# Substitutions in a minibinder against a betaproteobacterial GAF domain-containing protein

The surface covered by the binder was a mostly helical face of a GAF domain-containing protein from Betaproteobacteria. It comprised a helix near the target's N terminus, a long helical stretch toward its C terminus and neighbouring loop residues, and it presented both nonpolar and charged side chains. The 68-residue binder lay against it with two helices.

Target sequence: MTQRKSTGEHLTTLMQATSKFRGDKSLAAFVLSLTREFSTRLAFITEKRVPQAHALAMADREDLKQPVYYDHRQTPCRAVLDGEVVSVPCNVADIYPGHAGLQSYLGVPLFDTTGQVIGLVAVMDERPFEDVEGIKQVLVLLAPRIAAELECVRLTRSNTGAPAPQGVFTLRSPDALPPEPVERKA

Starting binder sequence: MFDFESMSAEELEEFRERNDRLAIELLEEIRRRGGGSDDDDEEIAYHLDVLYHREFSAAYVILRRARQ

Co-folded model of the target and the binder:
Amino acid sequence: MTQRKSTGEHLTTLMQATSKFRGDKSLAAFVLSLTREFSTRLAFITEKRVPQAHALAMADREDLKQPVYYDHRQTPCRAVLDGEVVSVPCNVADIYPGHAGLQSYLGVPLFDTTGQVIGLVAVMDERPFEDVEGIKQVLVLLAPRIAAELECVRLTRSNTGAPAPQGVFTLRSPDALPPEPVERKA
Amino acid sequence: MFDFESMSAEELEEFRERNDRLAIELLEEIRRRGGGSDDDDEEIAYHLDVLYHREFSAAYVILRRARQ
């Protein structure tokens, strides 16, 4: 396909890929569908939590990752969890130093029915976004559907077996070299 | 105003499935009309917002009951 899809065509594909799933399975389907539809390296859905945000679903291309907690305070996710759409189509690491190996970020808040932010959906890539406004429009229009599923997951959380907080996860390219580990056996 | 509390779990899930189908049908209709204009995007946003808030409300009742 050499022609650019419309907003409606993207939404149709994404809804078709996800509408048969509910709860945790729907969140997983959304992130996998987003990386496939927009050819981004990463897509994730994060629940607003204190003290660290909780990425309930994350896709690395077609690889579904385990849920993880992360410190969102020095990331664009902070502003998104305050209710802002954050669009950084290129050079994201110049603004957010912890994003080594990434070029682009787009995050959209998820609101519950009372208007409170309960989470976010985001995509990130190692390349600049070619059409960040097109992706943004799709995510903004899809966000209420994702928010509905996230709220349902939050209500059943005690049965998910979510991992305990384990430290800091930095939003960076999976291919970027990690910091040198501290010797555990020293 | 829907009274989701009066519906059975089966009725609530059928409602959610109908909502998803309506959303897809709306998007397909707009594409059929040649879609992509700014006016179409506002129409999409309005109808999806309504449909998805209803879907959330129905899902909330289903899952709240499952936790009891």
């Amino acid at each position: 396909m050499t022609q650019r899809k419309s907003t409606g065509e993207h939404l149709t594909t994404l809804m078709q890929a996800t509408s048969k799933f509910r709860g945790d399975k729907s969140l997983a389907a959304f992130v996998l569908s987003l990386t496939r539809e927009f050819s981004t390296r990463l897509a994730f859905i994060t629940e607003k939590r204190v003290p660290q945000a909780h990425a309930l679903a994350m896709a690395d291309r077609e690889d579904l990752k385990q849920p993880v907690y992360y410190d969102h305070r020095q990331t664009p996710c902070r502003a998104v969890l305050d209710g802002e759409v954050v669009s950084v189509p290129c050079n994201v690491a110049d603004i957010y130093p912890g994003h080594a190996g990434l070029q682009s970020y787009l995050g959209v808040p998820l609101f519950d029915t009372t208007g409170q932010v309960i989470g976010l959906v985001a995509v990130m890539d190692e390349r600049p976004f070619e059409d960040v406004e097109g992706i943004k429009q799709v995510l903004v229009l899809l966000a209420p559907r994702i928010a509905a599923e996230l709220e349902c997951v939050r209500l059943t959380r005690s049965n998910t077996g979510a991992p305990a907080p384990q430290g800091v996860f930095t939003l960076r390219s999976p291919d970027a070299l990690p910091p040198e580990p501290v010797e555990r056996k020293a | 105003m829907f009274d989701f509390e009066s519906m059975s779990a089966e009725e609530l899930e059928e409602f959610r499935e109908r909502n998803d189908r309506l959303a897809i049908e709306l998007l397909e209709e707009i594409r059929r009309r040649g879609g992509g204009s700014d006016d179409d995007d506002e129409e999409i946003a309005y109808h999806l917002d309504v449909l998805y808030h209803r879907e959330f409300s129905a899902a909330y009742v289903i899952l709240r009951r499952a936790r009891q």

All structures and binding effects described here were computed, not measured. Each variant was made from, and compared with, the best design available at that point, termed the parent sequence. Target residues are identified as such, and all others belong to the binder.

## The interface edges and the central nonpolar patch

The binder was altered by L63H, late in its second helix, where leucine had rested against target C152. Its predicted grip on the target was thereby loosened. The variant could not be placed reliably, so a cost from putting a polar ring at a nonpolar contact could only be surmised for this background. The starting design remained the parent sequence.

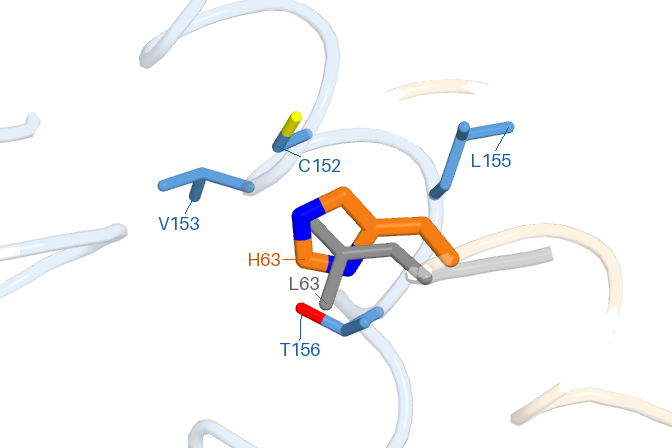
L63H is laid onto the earlier design's pose near target C152, L155 and T156, with the old side chain in gray, the new one in orange and target residues in blue. Each close-up shows one of several predicted models, with close polar atoms joined by dashes; the text goes by what most predictions agree on, which may be fewer bonds.

L48F replaced a second-helix leucine that had only grazed target L11 and L141. For this binder, the substitution was predicted to help binding greatly. F48 made only light contact with target M15, L141 and P144, and R31 lost its packing against target E9. The larger ring may have filled this nonpolar patch better, although the contacts did not explain so large a gain. L48F was carried forward.

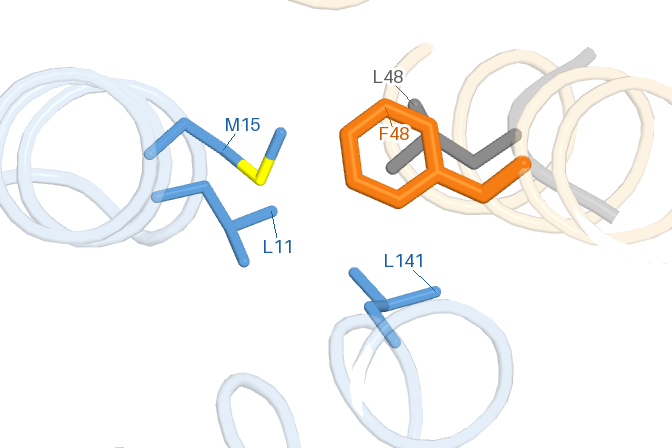
L48F is shown with target L11, M15 and L141.

R31V shortened a first-helix side chain that had been brushing target E9. Relative to the parent sequence, modelled binding improved. V31 settled against target G8 and E9, while L27 gained contact with target M15 and E28 formed a hydrogen bond to target Q16. Glycine leaves room on a helix surface, and a compact valine probably fitted there better than a long, flexible arginine. R31V was retained.

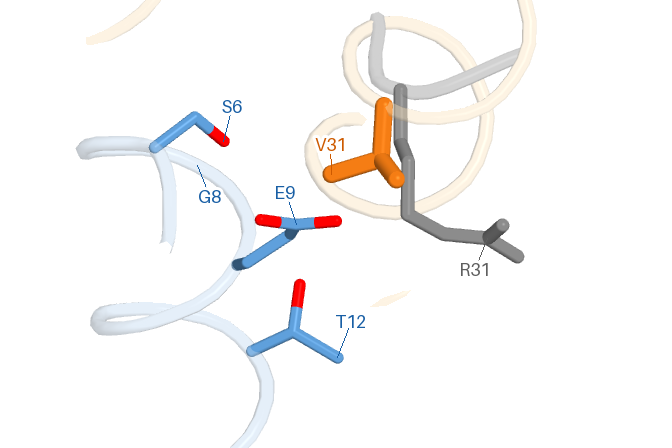
R31V is shown near target S6, G8, E9 and T12, with the old binder laid onto the new pose.

Y52Q exchanged a second-helix tyrosine, which lay against target M15, P144 and R145, for glutamine. The prediction was a severe impairment. Q52 only skimmed those residues and target L141, and the binder shifted. F48 gained packing against target L11, L141 and L142, but L27, D41 and I44 lost contact with target M15, L141 and L11, respectively. In this pose, glutamine apparently found nothing to replace the ring's packing. The variant was set aside.

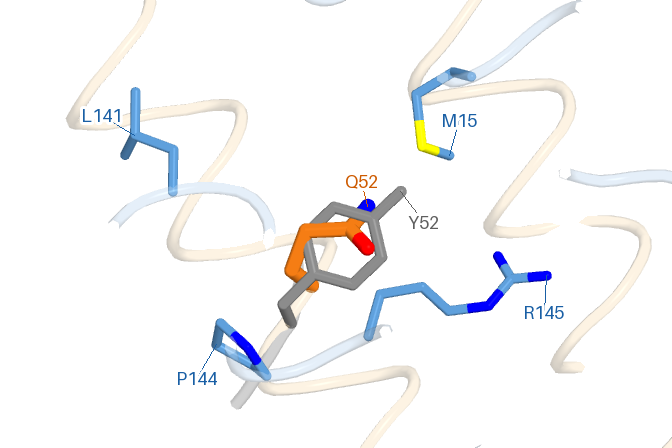
Y52Q is shown near target M15, L141, P144 and R145, with the old binder laid onto the new pose.

Y52K and L63H were introduced together, replacing the tyrosine on target M15, P144 and R145 and the leucine on target C152 and L155. The change hurt predicted binding badly. No dependable pose emerged. A lysine near target R145 may have been repelled, but the effects of the two substitutions could not be separated, and the pair was not kept.

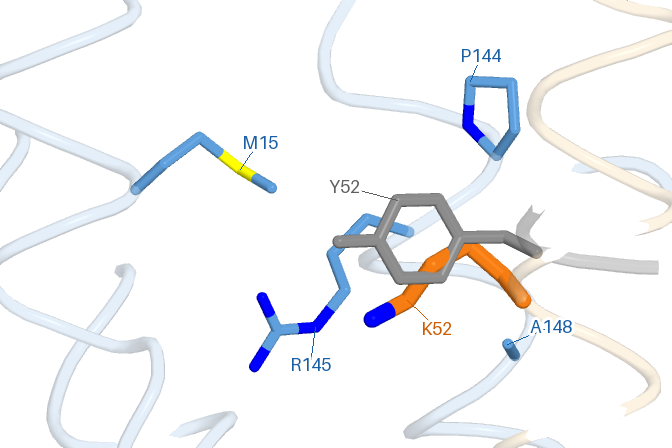
Y52K is shown with target M15, P144, R145 and A148.

## The arginine pair and the binder's connecting loop

D20N removed the charge from a first-helix aspartate that touched target S19 and formed salt bridges with target R22 and R145. The binder's modelled hold was thereby greatly weakened. N20 hydrogen-bonded to target R145, but the pose moved, with F56 losing contact with target P165 and Y60 with target A164 and P165. Because asparagine is nearly the same size as aspartate, the lost charge was the likely cause. D20 stayed in the parent sequence.

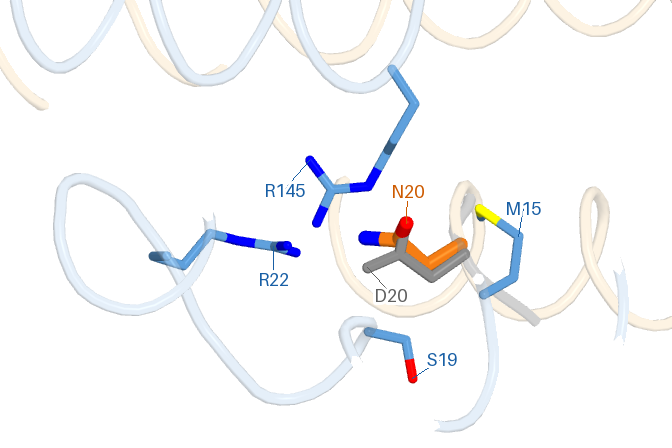
D20N is shown with target M15, S19, R22 and R145.

G36D was combined with L63H. The loop glycine had made no stable contact with the target, whereas the leucine lay on target C152 and L155. For this binder, the pair was predicted to help binding. In a shifted pose, D36 met target S6, H63 lay against target L155 and T156, and the R16 backbone gained a hydrogen bond to target R22. Given the earlier results with L63H, histidine seemed to suit only certain backgrounds or poses. G36D was not tested alone, so neither substitution could be credited individually. Both entered the parent sequence.

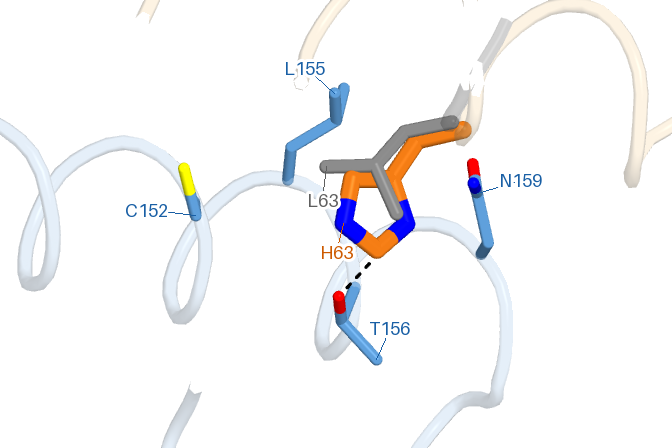
L63H is shown with target C152, L155, T156 and N159.

## Along the target's N-terminal helix

L27A truncated a first-helix leucine nestled against target L11, T12 and M15. Relative to the parent sequence, computed binding deteriorated sharply. The model gave no trustworthy placement of the binder. A methyl group was probably too short to reach the surface that leucine had covered, and L27 was kept.

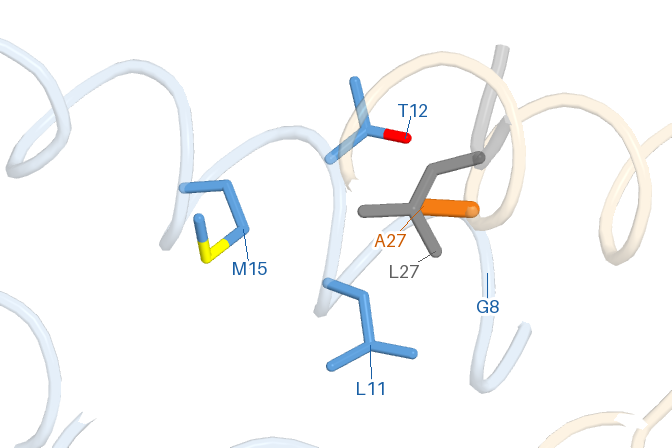
L27A is shown with target G8, L11, T12 and M15.

I44V and R67K were made together in the second helix, where I44 contacted target L11 and L141 and R67 just reached target N159. The predicted result was little or no change. V44 kept contact with target L141 but not target L11, while K67 sat more closely against target N159. These conservative substitutions may each have been neutral or may have offset one another. The parent sequence was unchanged.

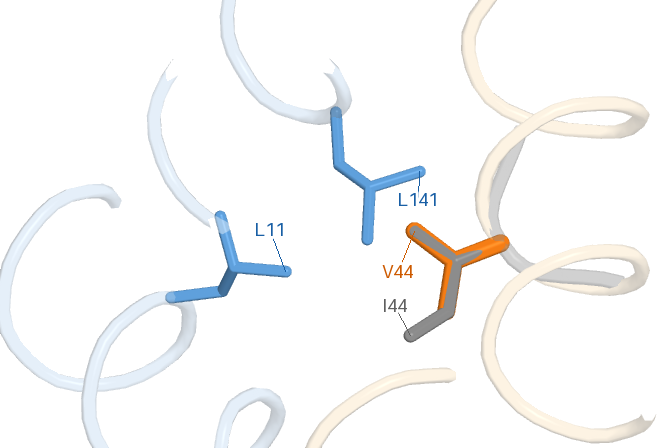
I44V is shown with target L11 and L141.

D20Y put an aromatic ring in place of the aspartate that lay on target S19 and paired with target R22 and R145. The change was predicted to hurt binding severely. The binder's position was left uncertain. As with D20N, the negative charge facing the arginines was removed, which probably accounted for much of the loss, and the added bulk may have contributed. The variant was discarded.

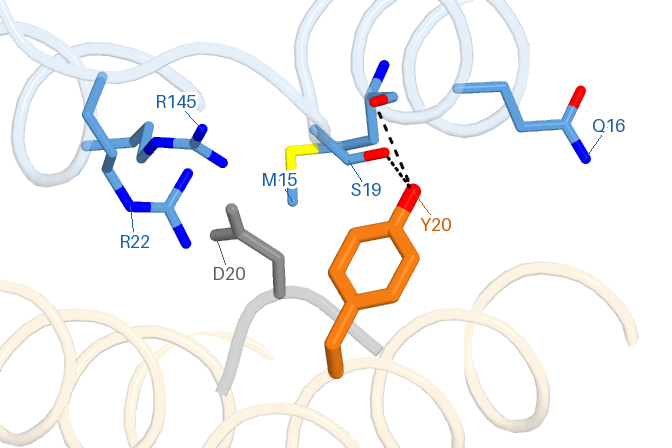
D20Y is shown with target M15, Q16, S19, R22 and R145.

## The target's C-terminal helical stretch and adjacent loop

The binder was again altered by Y52Q, now in a parent sequence containing D36 and H63, where the tyrosine rested on target P144 and R145. Its predicted grip was thereby tightened. Q52 hydrogen-bonded to target E151 and the backbone of target F111, and fitted against target T113, P144 and A148. F48 gained packing with target L142, P144 and R145, although L27 lost target M15. A glutamine amide can both donate and accept hydrogen bonds, and the pose that accompanied G36D and L63H probably brought it within reach of partners it had previously lacked. Y52Q was carried forward.

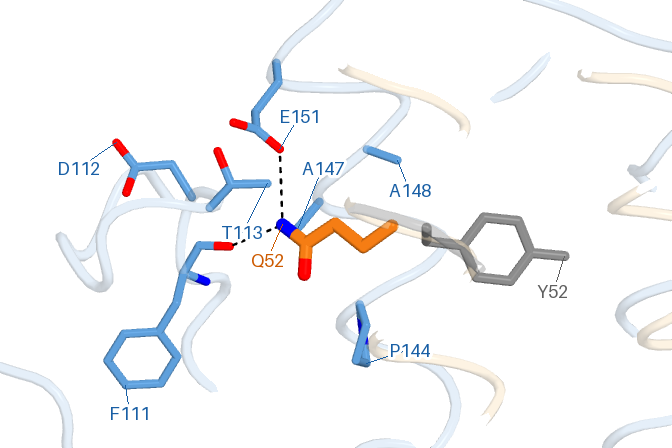
Y52Q is shown with target F111, T113, P144, A148 and E151.

H63Y enlarged a histidine that leaned on target L155 and hydrogen-bonded to its backbone. For this binder, the substitution was expected to hinder binding greatly. Y63 formed a hydrogen bond to target E149 and contacted target C152 and L155, but the binder moved. Although F48 gained target L11 and L141, D20 lost its salt bridge to target R22, D41 lost its hydrogen bond to target Q137 and its contact with target L141, and R16 approached the like-charged target R145. The new local contacts seem to have come at the expense of distant ones. H63 was retained.

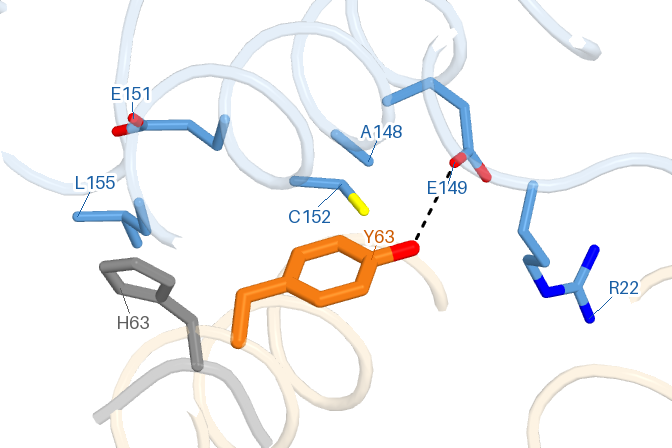
H63Y is shown with target R22, E149, C152 and L155, with the old binder laid onto the new pose.

Y60K replaced a second-helix tyrosine that covered target L155. Relative to the parent sequence, predicted binding deteriorated steeply. K60 instead touched and hydrogen-bonded to target T113, and the pose changed. F48, E55 and F56 gained packing against target L141, R145 and D112, respectively, but D41 came away from target L141, and I44 from target L11 and L141. The ring's contact with leucine had probably helped to hold the helix in register. The substitution was not adopted.

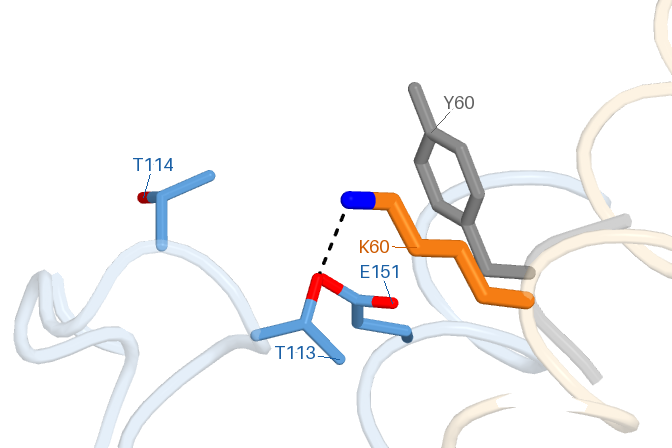
Y60K is shown near target T113, T114 and E151, with the old binder laid onto the new pose.

D49N was paired with Y60K, altering a second-helix aspartate that grazed target P144 along with the tyrosine on target L155. A large impairment was predicted. N49 and K60 made only glancing contact with target L141 and T113, respectively, and the binder shifted, again losing the D41 and I44 packing. Y60K alone had been enough for a large loss, and neutralizing position 49 did not rescue it. Neither substitution was kept.

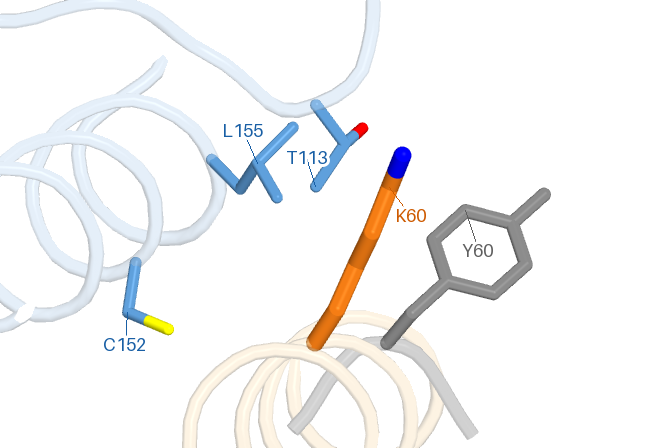
Y60K is shown with target T113, C152 and L155.

A45R lengthened a second-helix alanine that lay at the limit of contact with target L141. The change hurt modelled binding severely. R45 rested against target L141, so the contacts alone did not explain the loss. One possibility was the cost of holding a bulky charged group beside a nonpolar surface. The parent sequence was retained.

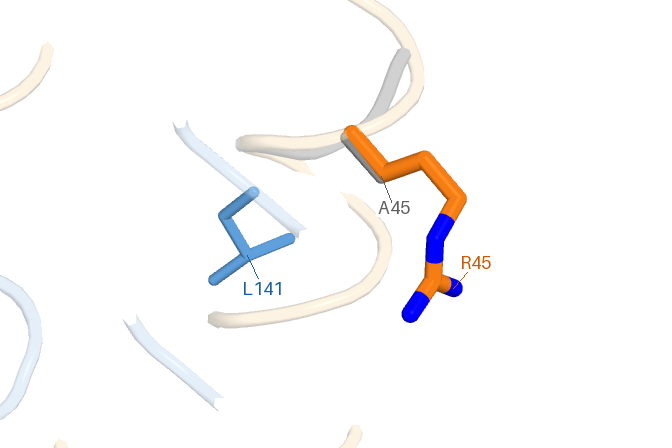
A45R is shown with target L141.

## The interface as a whole

The best design carried R31V, G36D, L48F, Y52Q and L63H. It was predicted to bind far better than the starting design, and its interface was modelled with confidence.

Final binder sequence: MFDFESMSAEELEEFRERNDRLAIELLEEIVRRGGDSDDDDEEIAYHFDVLQHREFSAAYVIHRRARQ

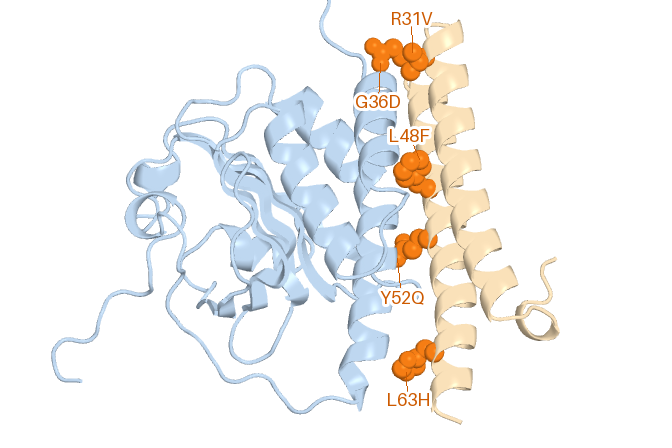
The final complex is shown with the target in pale blue, the binder in pale orange and the side chains that differ from the start as orange spheres.

On the binder's first helix, the predictions favored a negative charge at position 20 facing target R22 and R145, a leucine-sized nonpolar group at 27 against target L11 and T12, and a compact valine at 31 over target G8 and E9. On the second helix, they favored phenylalanine at 48 against target M15, L142, P144 and R145, tyrosine at 60 on target L155, and alanine over arginine at 45. Packing of D41 and I44 against target L141 and L11 was repeatedly lost in poorer variants and appeared worth preserving.

Other preferences depended on context. Histidine at 63, hydrogen-bonded to the backbone of target L155, was favored only in designs that also carried D36. Glutamine at 52, linking target F111 and E151, was favored only once that pair was present, and tyrosine was preferred before then. The predictions argued against neutralizing position 20, truncating 27, placing long positive side chains at 45 or 60, and enlarging 63 to tyrosine. New hydrogen bonds were not enough when the binder shifted away from its salt bridges or nonpolar contacts elsewhere.